# Side-chain substitutions in a minibinder against a tetratricopeptide repeat protein

A tryptophan sits on one helix of this site, its broad indole ring next to a phenylalanine, with tyrosines, lysines and glutamates spread over the surrounding surface. It belongs to the target, a tetratricopeptide repeat protein from Gammaproteobacteria, and the sequence shown may be a single domain.

Target sequence: NNLGAYYANGDGGVKNYQKAFEWFSKAAAQDNAEAKYYLGILYEEGYGVTQDYKKAFEWYSKAANQGNAEAQNNLGAMYALGQGVEQNYKKAFEWYSKAAEQGEVKAQNNLGAYYA

The binder has 65 residues and lays two helices against the target.

Starting design: SKTYEELSKDKQEVIDVATELYMKARASTVKALEETTSPEAKKAIEKLIVSAFKTFVKLVELILQ

The predicted pose of the binder on its target:
Amino acid sequence: NNLGAYYANGDGGVKNYQKAFEWFSKAAAQDNAEAKYYLGILYEEGYGVTQDYKKAFEWYSKAANQGNAEAQNNLGAMYALGQGVEQNYKKAFEWYSKAAEQGEVKAQNNLGAYYA
Amino acid sequence: SKTYEELSKDKQEVIDVATELYMKARASTVKALEETTSPEAKKAIEKLIVSAFKTFVKLVELILQ
Repeated sequence: NNLGAYYANGDGGVKNYQKAFEWFSKAAAQDNAEAKYYLGILYEEGYGVTQDYKKAFEWYSKAANQGNAEAQNNLGAMYALGQGVEQNYKKAFEWYSKAAEQGEVKAQNNLGAYYA
Repeated sequence: SKTYEELSKDKQEVIDVATELYMKARASTVKALEETTSPEAKKAIEKLIVSAFKTFVKLVELILQ
């Protein structure tokens, strides 16, 4: 499949975290939830920017409120660990639950025979 | 659809980073799946793995525009 080829070819060049940060920032300014989630990752890990759990929390929160399940899961983890936000197990559980509920994609409307 | 080699250098670099971040996130989630014994928790983690791939695909599709 075409995405497998993109996936396989991604390790052939020098990674440029700063350029990715700039691109994700522009996409996030256009309200793209997936880009906001990836900005959260860059701040959480300190890739291309100084590591900053509070900024990671802020970007994950924006993406999570737009329904991005990965951001919802990571936000739950941040509440559970108290990273960038005061620790709160009840909020962690609530966000984990939202992420889990979204993971129930209806197979019949996604042509499940091609589901890998 | 375009091949990776037909993309501008800037788009190649962004796709490389997105791919690395996706792969690292997937590895962490797969590890959580291996450590989980609850069937309900396993099912939730498996669904998250699927959702993460879809998120990655959506981002790559945006970059390709």

All structures and outcomes come from computational prediction of the interface, and none has been confirmed by experiment. Each variant is built on the running best and compared with it.

## p.Ala25Gln

With p.Ala25Gln in the binder's first helix, the modelled interaction gets much stronger. Alanine only grazes target Tyr37, whereas glutamine hydrogen-bonds to it and rests against target Ile41. The longer side chain probably bridges a gap, offering both nonpolar surface and a polar tip. Binder Lys47 loses its salt bridge to target Glu104, but the substitution is carried forward.

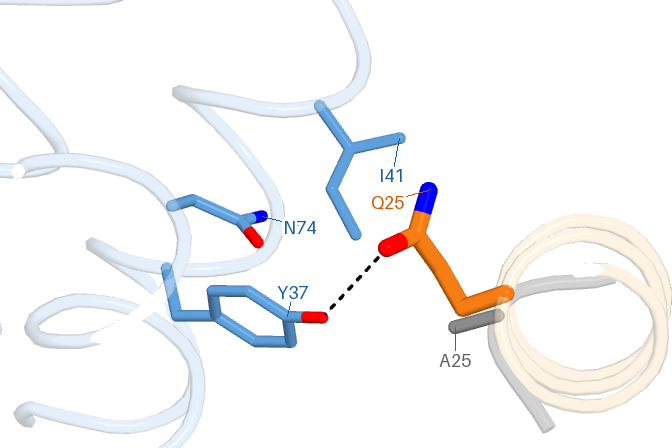
Binder p.Ala25Gln is shown with the old side chain in gray, the new one in orange, and target Tyr37, Ile41 and Asn74 in blue. Throughout, dashed lines are the polar contacts of just the one model drawn; a bond that most other predictions lack is treated as absent in the text.

## p.Ala18Val and p.Thr55Asn

The variant combining p.Ala18Val in the first helix with p.Thr55Asn in the second ranks far lower. In the running best, binder Ala18 lightly brushes target Phe24 and Tyr38, while binder Thr55 meets target Glu34 and hydrogen-bonds to target Glu70. The variant cannot be placed reliably on the target. Crowding by valine or a poor fit of asparagine could be responsible, and neither is kept.

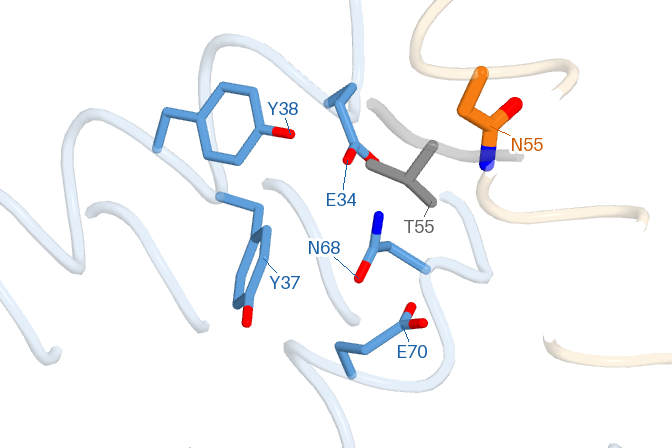
Binder p.Thr55Asn appears among target Glu34, Tyr37, Tyr38, Asn68 and Glu70.

## p.Lys47Asn

The second-helix substitution p.Lys47Asn is expected to help, and it joins the running best. Both side chains lie against target Gly103, and the lysine's salt bridge is already gone, so removing the charge may cost little. Binder Phe56 also loses contact with target Tyr7. The contacts do not explain the gain.

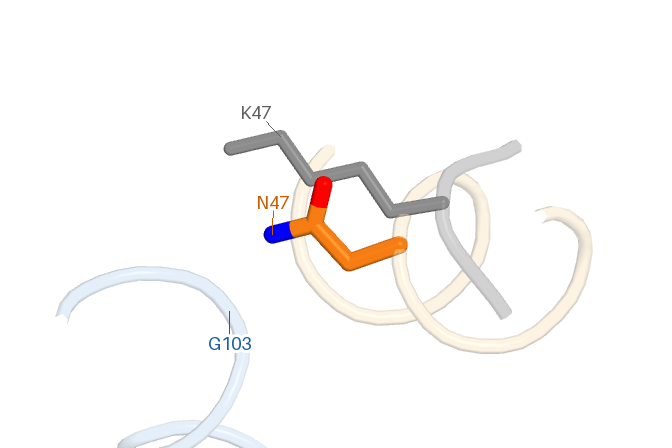
Binder p.Lys47Asn is drawn beside target Gly103.

## p.Glu13Arg and p.Thr19Trp

Together, p.Glu13Arg and p.Thr19Trp in the first helix make the modelled interaction much weaker. Arginine keeps the glutamate's hydrogen bond to target Asn16 but brings a positive charge near target Lys15, from which binder Asp16 and Glu20 disengage. Threonine skims target Tyr6 and Tyr7, while tryptophan finds no consistent partner. Charge repulsion is plausible, although this pair cannot separate the two effects. Both are dropped.

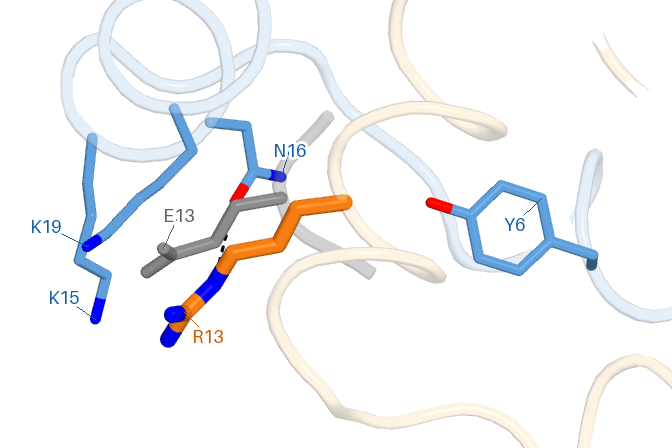
Binder p.Glu13Arg is shown with target Tyr6, Lys15, Asn16 and Lys19.

## p.Glu20Asn

A binder carrying p.Glu20Asn in its first helix is predicted to bind worse. Asparagine still hydrogen-bonds to target Tyr17 but loses the glutamate's packing against that ring and target Lys15. Binder Leu21 also parts from target Ile41. Glutamate's reach and negative charge probably suit this lysine-flanked spot, and it stays.

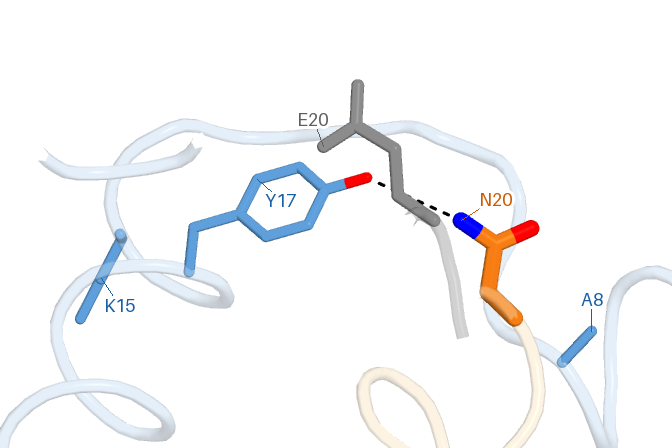
Target Ala8, Lys15 and Tyr17 accompany binder p.Glu20Asn.

## p.Leu62Arg

Near the end of the second helix, p.Leu62Arg leaves the ranking about unchanged. Leucine's packing against target Trp23 and Asn32 gives way to a hydrogen bond from arginine to target Gln30. Elsewhere, binder Asn47 gains a hydrogen bond to the backbone of target Gly103, and binder Gln25 loses its bond to target Tyr37. These exchanges may cancel, and leucine is retained.

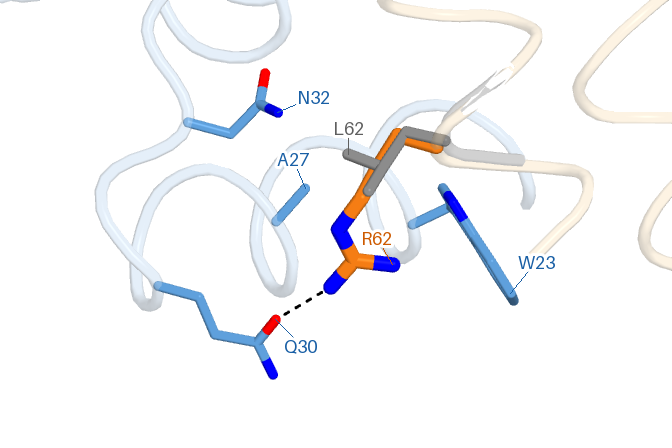
Binder p.Leu62Arg appears with target Trp23, Ala27, Gln30 and Asn32.

## p.Leu48Thr

The substitution p.Leu48Thr in the second helix is expected to hurt badly. Leucine nestles against target Ala69 and Asn73, while the threonine variant has no dependable binding arrangement. A shorter, more polar side chain may leave that space unfilled, though there are no new contacts to check this against. The running best is unchanged.

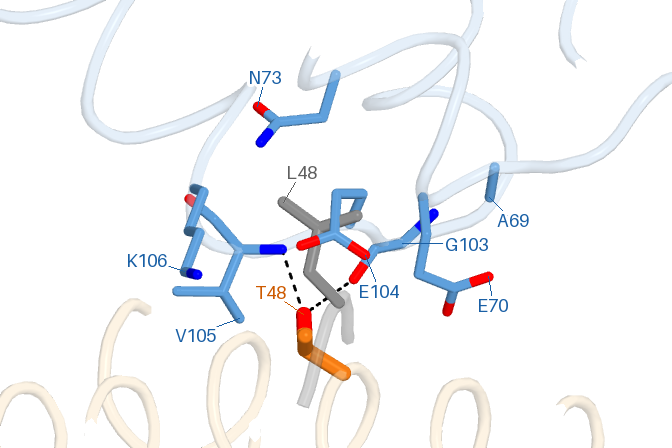
Binder p.Leu48Thr is drawn with target residues including Ala69, Glu70, Asn73 and Lys106.

## p.Gln25Val

Back in the first helix, p.Gln25Val ranks far lower. Glutamine hydrogen-bonds to target Tyr37 and touches target Ile41, and with valine the binder's placement becomes uncertain. Like alanine, valine is short and has no side-chain group for hydrogen bonding, which suggests that this position needs reach and a polar end. Glutamine remains.

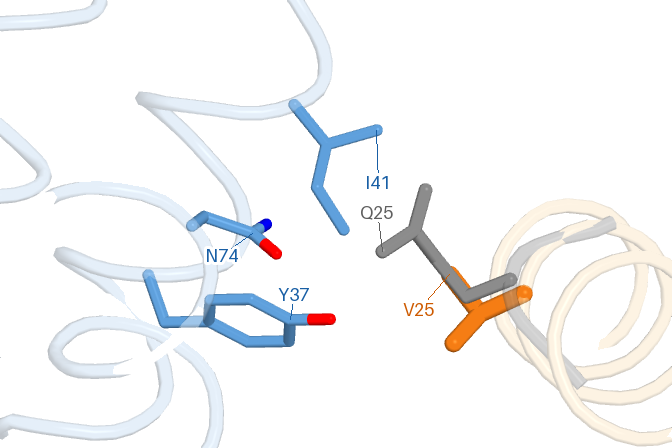
Binder p.Gln25Val is shown near target Tyr37, Ile41 and Asn74.

## p.Leu48Tyr

With p.Leu48Tyr, the modelled interaction gets much weaker. Tyrosine lies against target Glu70 and Asn73 but lacks leucine's contact with target Ala69. On the other helix, binder Leu21 loses target Leu42 and binder Gln25 loses target Ile41. The rigid ring may fit poorly enough to disturb neighbouring packing, and it is not adopted.

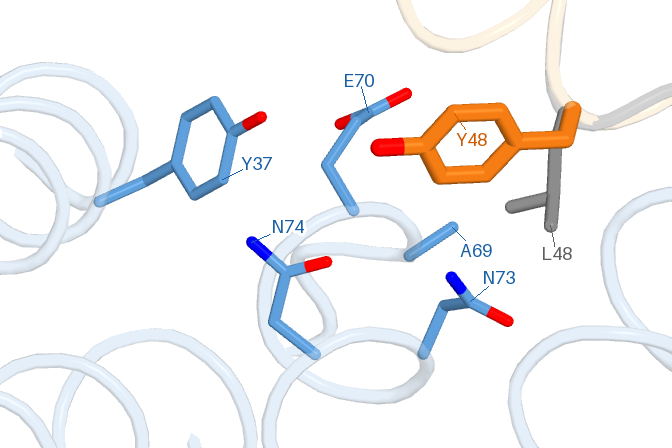
Binder p.Leu48Tyr appears among target Tyr37, Ala69, Glu70, Asn73 and Asn74.

## p.Ile63Phe

The p.Ile63Phe variant, altered near the binder's C-terminus, is predicted to bind about as well as the running best. Isoleucine and phenylalanine both lean on target Trp23, whose broad face apparently accepts either hydrophobic shape. Isoleucine stays in place.

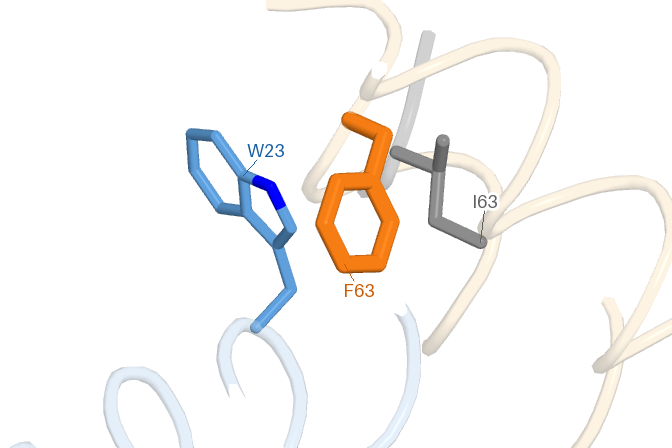
Binder p.Ile63Phe is drawn next to target Trp23.

## p.Glu13Arg

On its own, p.Glu13Arg ranks far lower, so it needs no accompanying tryptophan to do harm. Arginine preserves the hydrogen bond and packing with target Asn16, yet the binder shifts on the target. Binder Asp16 and Glu20 again leave target Lys15, and binder Val14 leaves target Lys19. A positive side chain probably sits poorly near these lysines, and glutamate is kept.

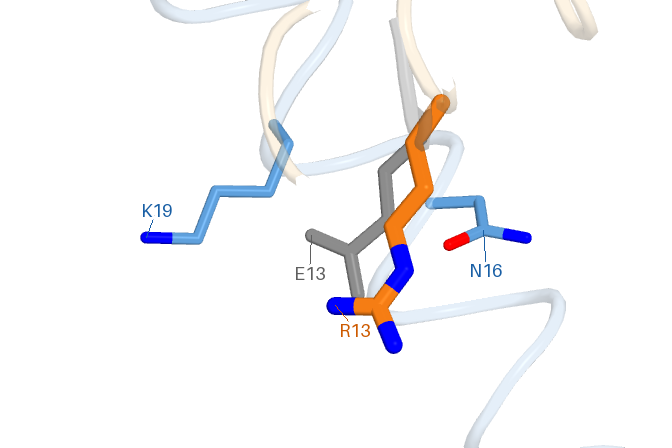
Binder p.Glu13Arg is shown with target Asn16 and Lys19.

## p.Met23Phe and p.Ala52Arg

Pairing p.Met23Phe in the first helix with p.Ala52Arg in the second is expected to hurt. Phenylalanine meets target Tyr7, as methionine does. Arginine keeps alanine's backbone hydrogen bond to target Glu70, loses the packing there, and adds hydrogen bonds to target Tyr37 and Asn74. Meanwhile, binder Asn47 separates from target Gly103 and binder Leu48 from target Ala69. Added bulk may lift the second helix, but neither substitution is tested alone, and neither is retained.

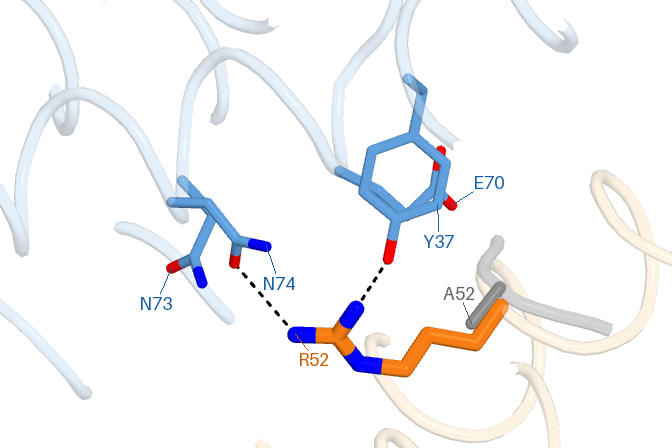
Binder p.Ala52Arg appears with target Tyr37, Glu70, Asn73 and Asn74.

## p.Lys2Ile

In the binder's N-terminal loop, p.Lys2Ile makes no appreciable difference to the ranking. Neither side chain holds a lasting contact with the target here, which probably explains the indifference. Lysine is left as it is.

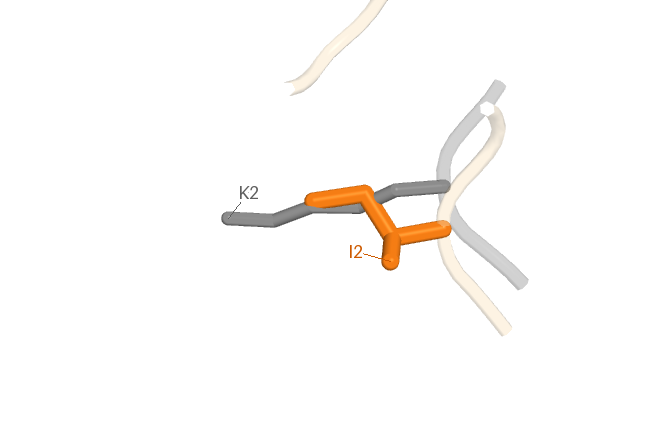
Binder p.Lys2Ile is shown with no target residue near enough to draw.

## p.Leu64Arg

With p.Leu64Arg at the end of the second helix, the design is predicted to bind better and becomes the running best. Leucine has only a glancing contact with target Tyr6, and arginine has no regular partner. A charged side chain may suit an exposed helix end, but the contacts leave the improvement unexplained.

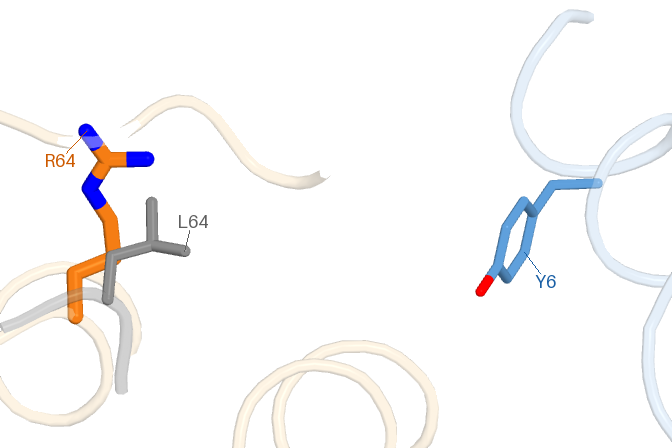
Binder p.Leu64Arg is drawn with target Tyr6.

## p.Ser28Lys and p.Thr29Leu

When p.Ser28Lys and p.Thr29Leu enter the first helix together, the modelled interaction gets stronger. Neither original residue engages the target consistently. Lysine now forms salt bridges with target Glu44 and Glu45, and leucine just reaches target Asn73. Binder Lys24 also gains a hydrogen bond to target Tyr47. Charge pairing is an appealing explanation, although leucine's share cannot be separated from it. Both substitutions are carried forward.

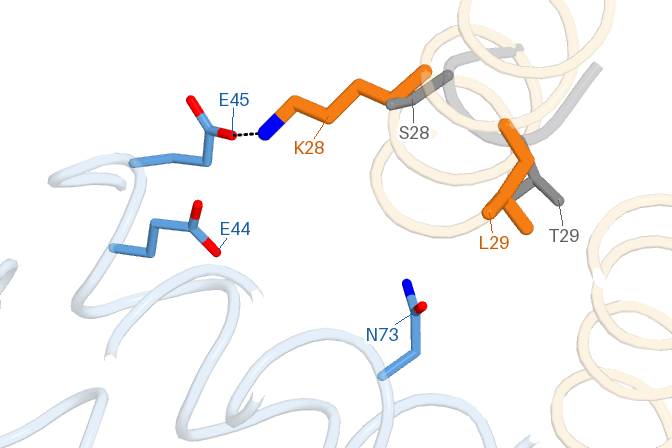
Binder p.Ser28Lys and p.Thr29Leu appear with target Glu44, Glu45 and Asn73.

## p.Asp10Glu

Early in the first helix, p.Asp10Glu ranks about level with the running best. Aspartate forms a salt bridge with target Lys19, whereas the longer glutamate settles against target Trp23, which binder Leu59 no longer touches. That salt bridge seems replaceable, but aspartate is retained.

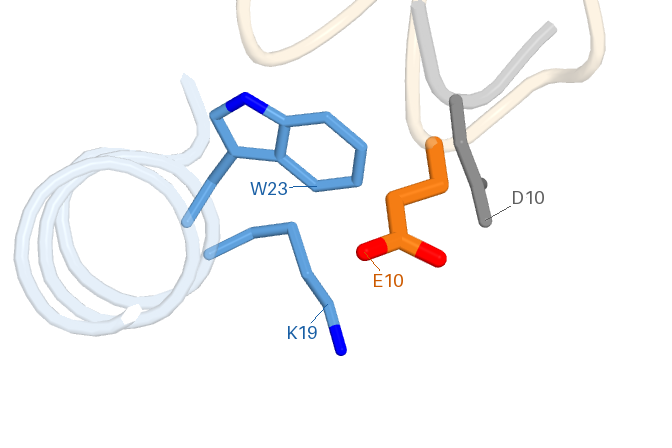
Binder p.Asp10Glu is shown beside target Lys19 and Trp23.

## p.Leu48Phe

The p.Leu48Phe variant is predicted to bind much worse and is set aside. Phenylalanine keeps contact with target Asn73 but exchanges target Ala69 for target Lys106. Across the binder, Lys24 and Gln25 lose hydrogen bonds to target Tyr47 and Asn74, respectively, and binder Lys28 loses its salt bridge to target Glu44. Since threonine and tyrosine also fare badly, leucine's particular size and shape probably matter more than hydrophobicity alone.

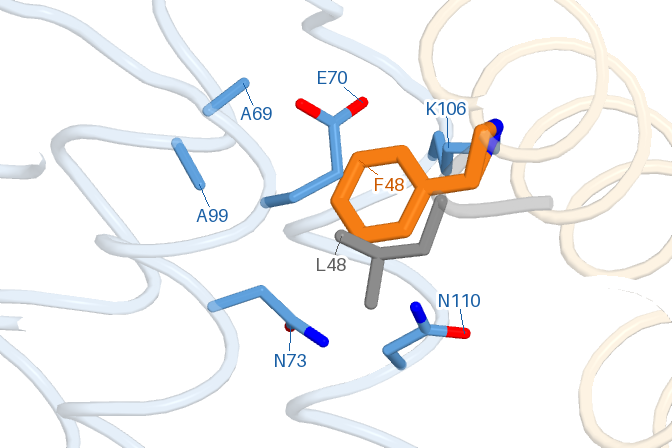
Binder p.Leu48Phe is drawn with target residues including Ala69, Glu70, Asn73 and Lys106.

## The design with p.Ala25Gln, p.Ser28Lys, p.Thr29Leu, p.Lys47Asn and p.Leu64Arg

The overall best carries these five substitutions. It ranks far higher than the starting design, and its interface is predicted with confidence.

Final design: SKTYEELSKDKQEVIDVATELYMKQRAKLVKALEETTSPEAKKAIENLIVSAFKTFVKLVELIRQ

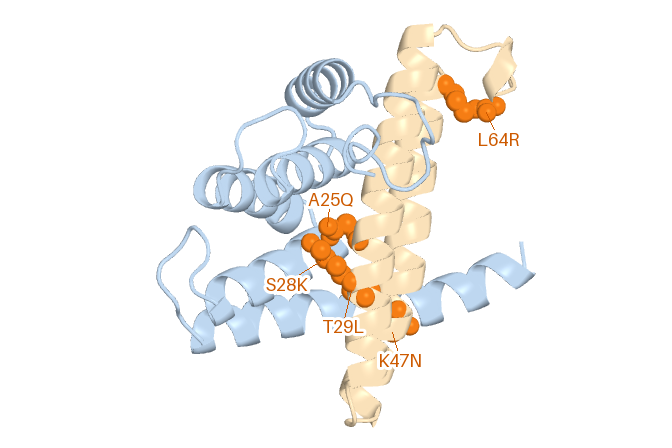
The final complex shows the target in pale blue and the binder in pale orange, with side chains that differ from the start as orange spheres.

## What this target wants from a binder

The predictions favor a hydrophobic centre bordered by well-placed polar groups. Binder Val14 and Leu59 cover target Trp23 and Phe24, while binder Leu21 lies against target Tyr38, Ile41, Leu42 and Tyr47, although no variant tests these positions. The clearest preferences are for glutamine at binder position 25, reaching target Tyr37 and Asn74, and leucine at binder position 48, fitting against target Ala69 and Asn73.

Along the first helix, the predictions favor complementary charge: glutamates at binder positions 13 and 20 near the target's lysines, and Lys28, tested only with Leu29, opposite target Glu44 and Glu45. Binder Asn47 and Arg64 are also preferred, for reasons the contacts do not reveal. Binder positions 2, 10, 62 and 63 each tolerate the one alternative tried.

On the binder, the predictions argue against short nonpolar residues at position 25, threonine or aromatic rings at 48, arginine at 13 and asparagine at 20. They also disfavor Val18 with Asn55 and Phe23 with Arg52, though only as pairs. The latter pair suggests that extra hydrogen bonds are a poor trade when existing packing is lost.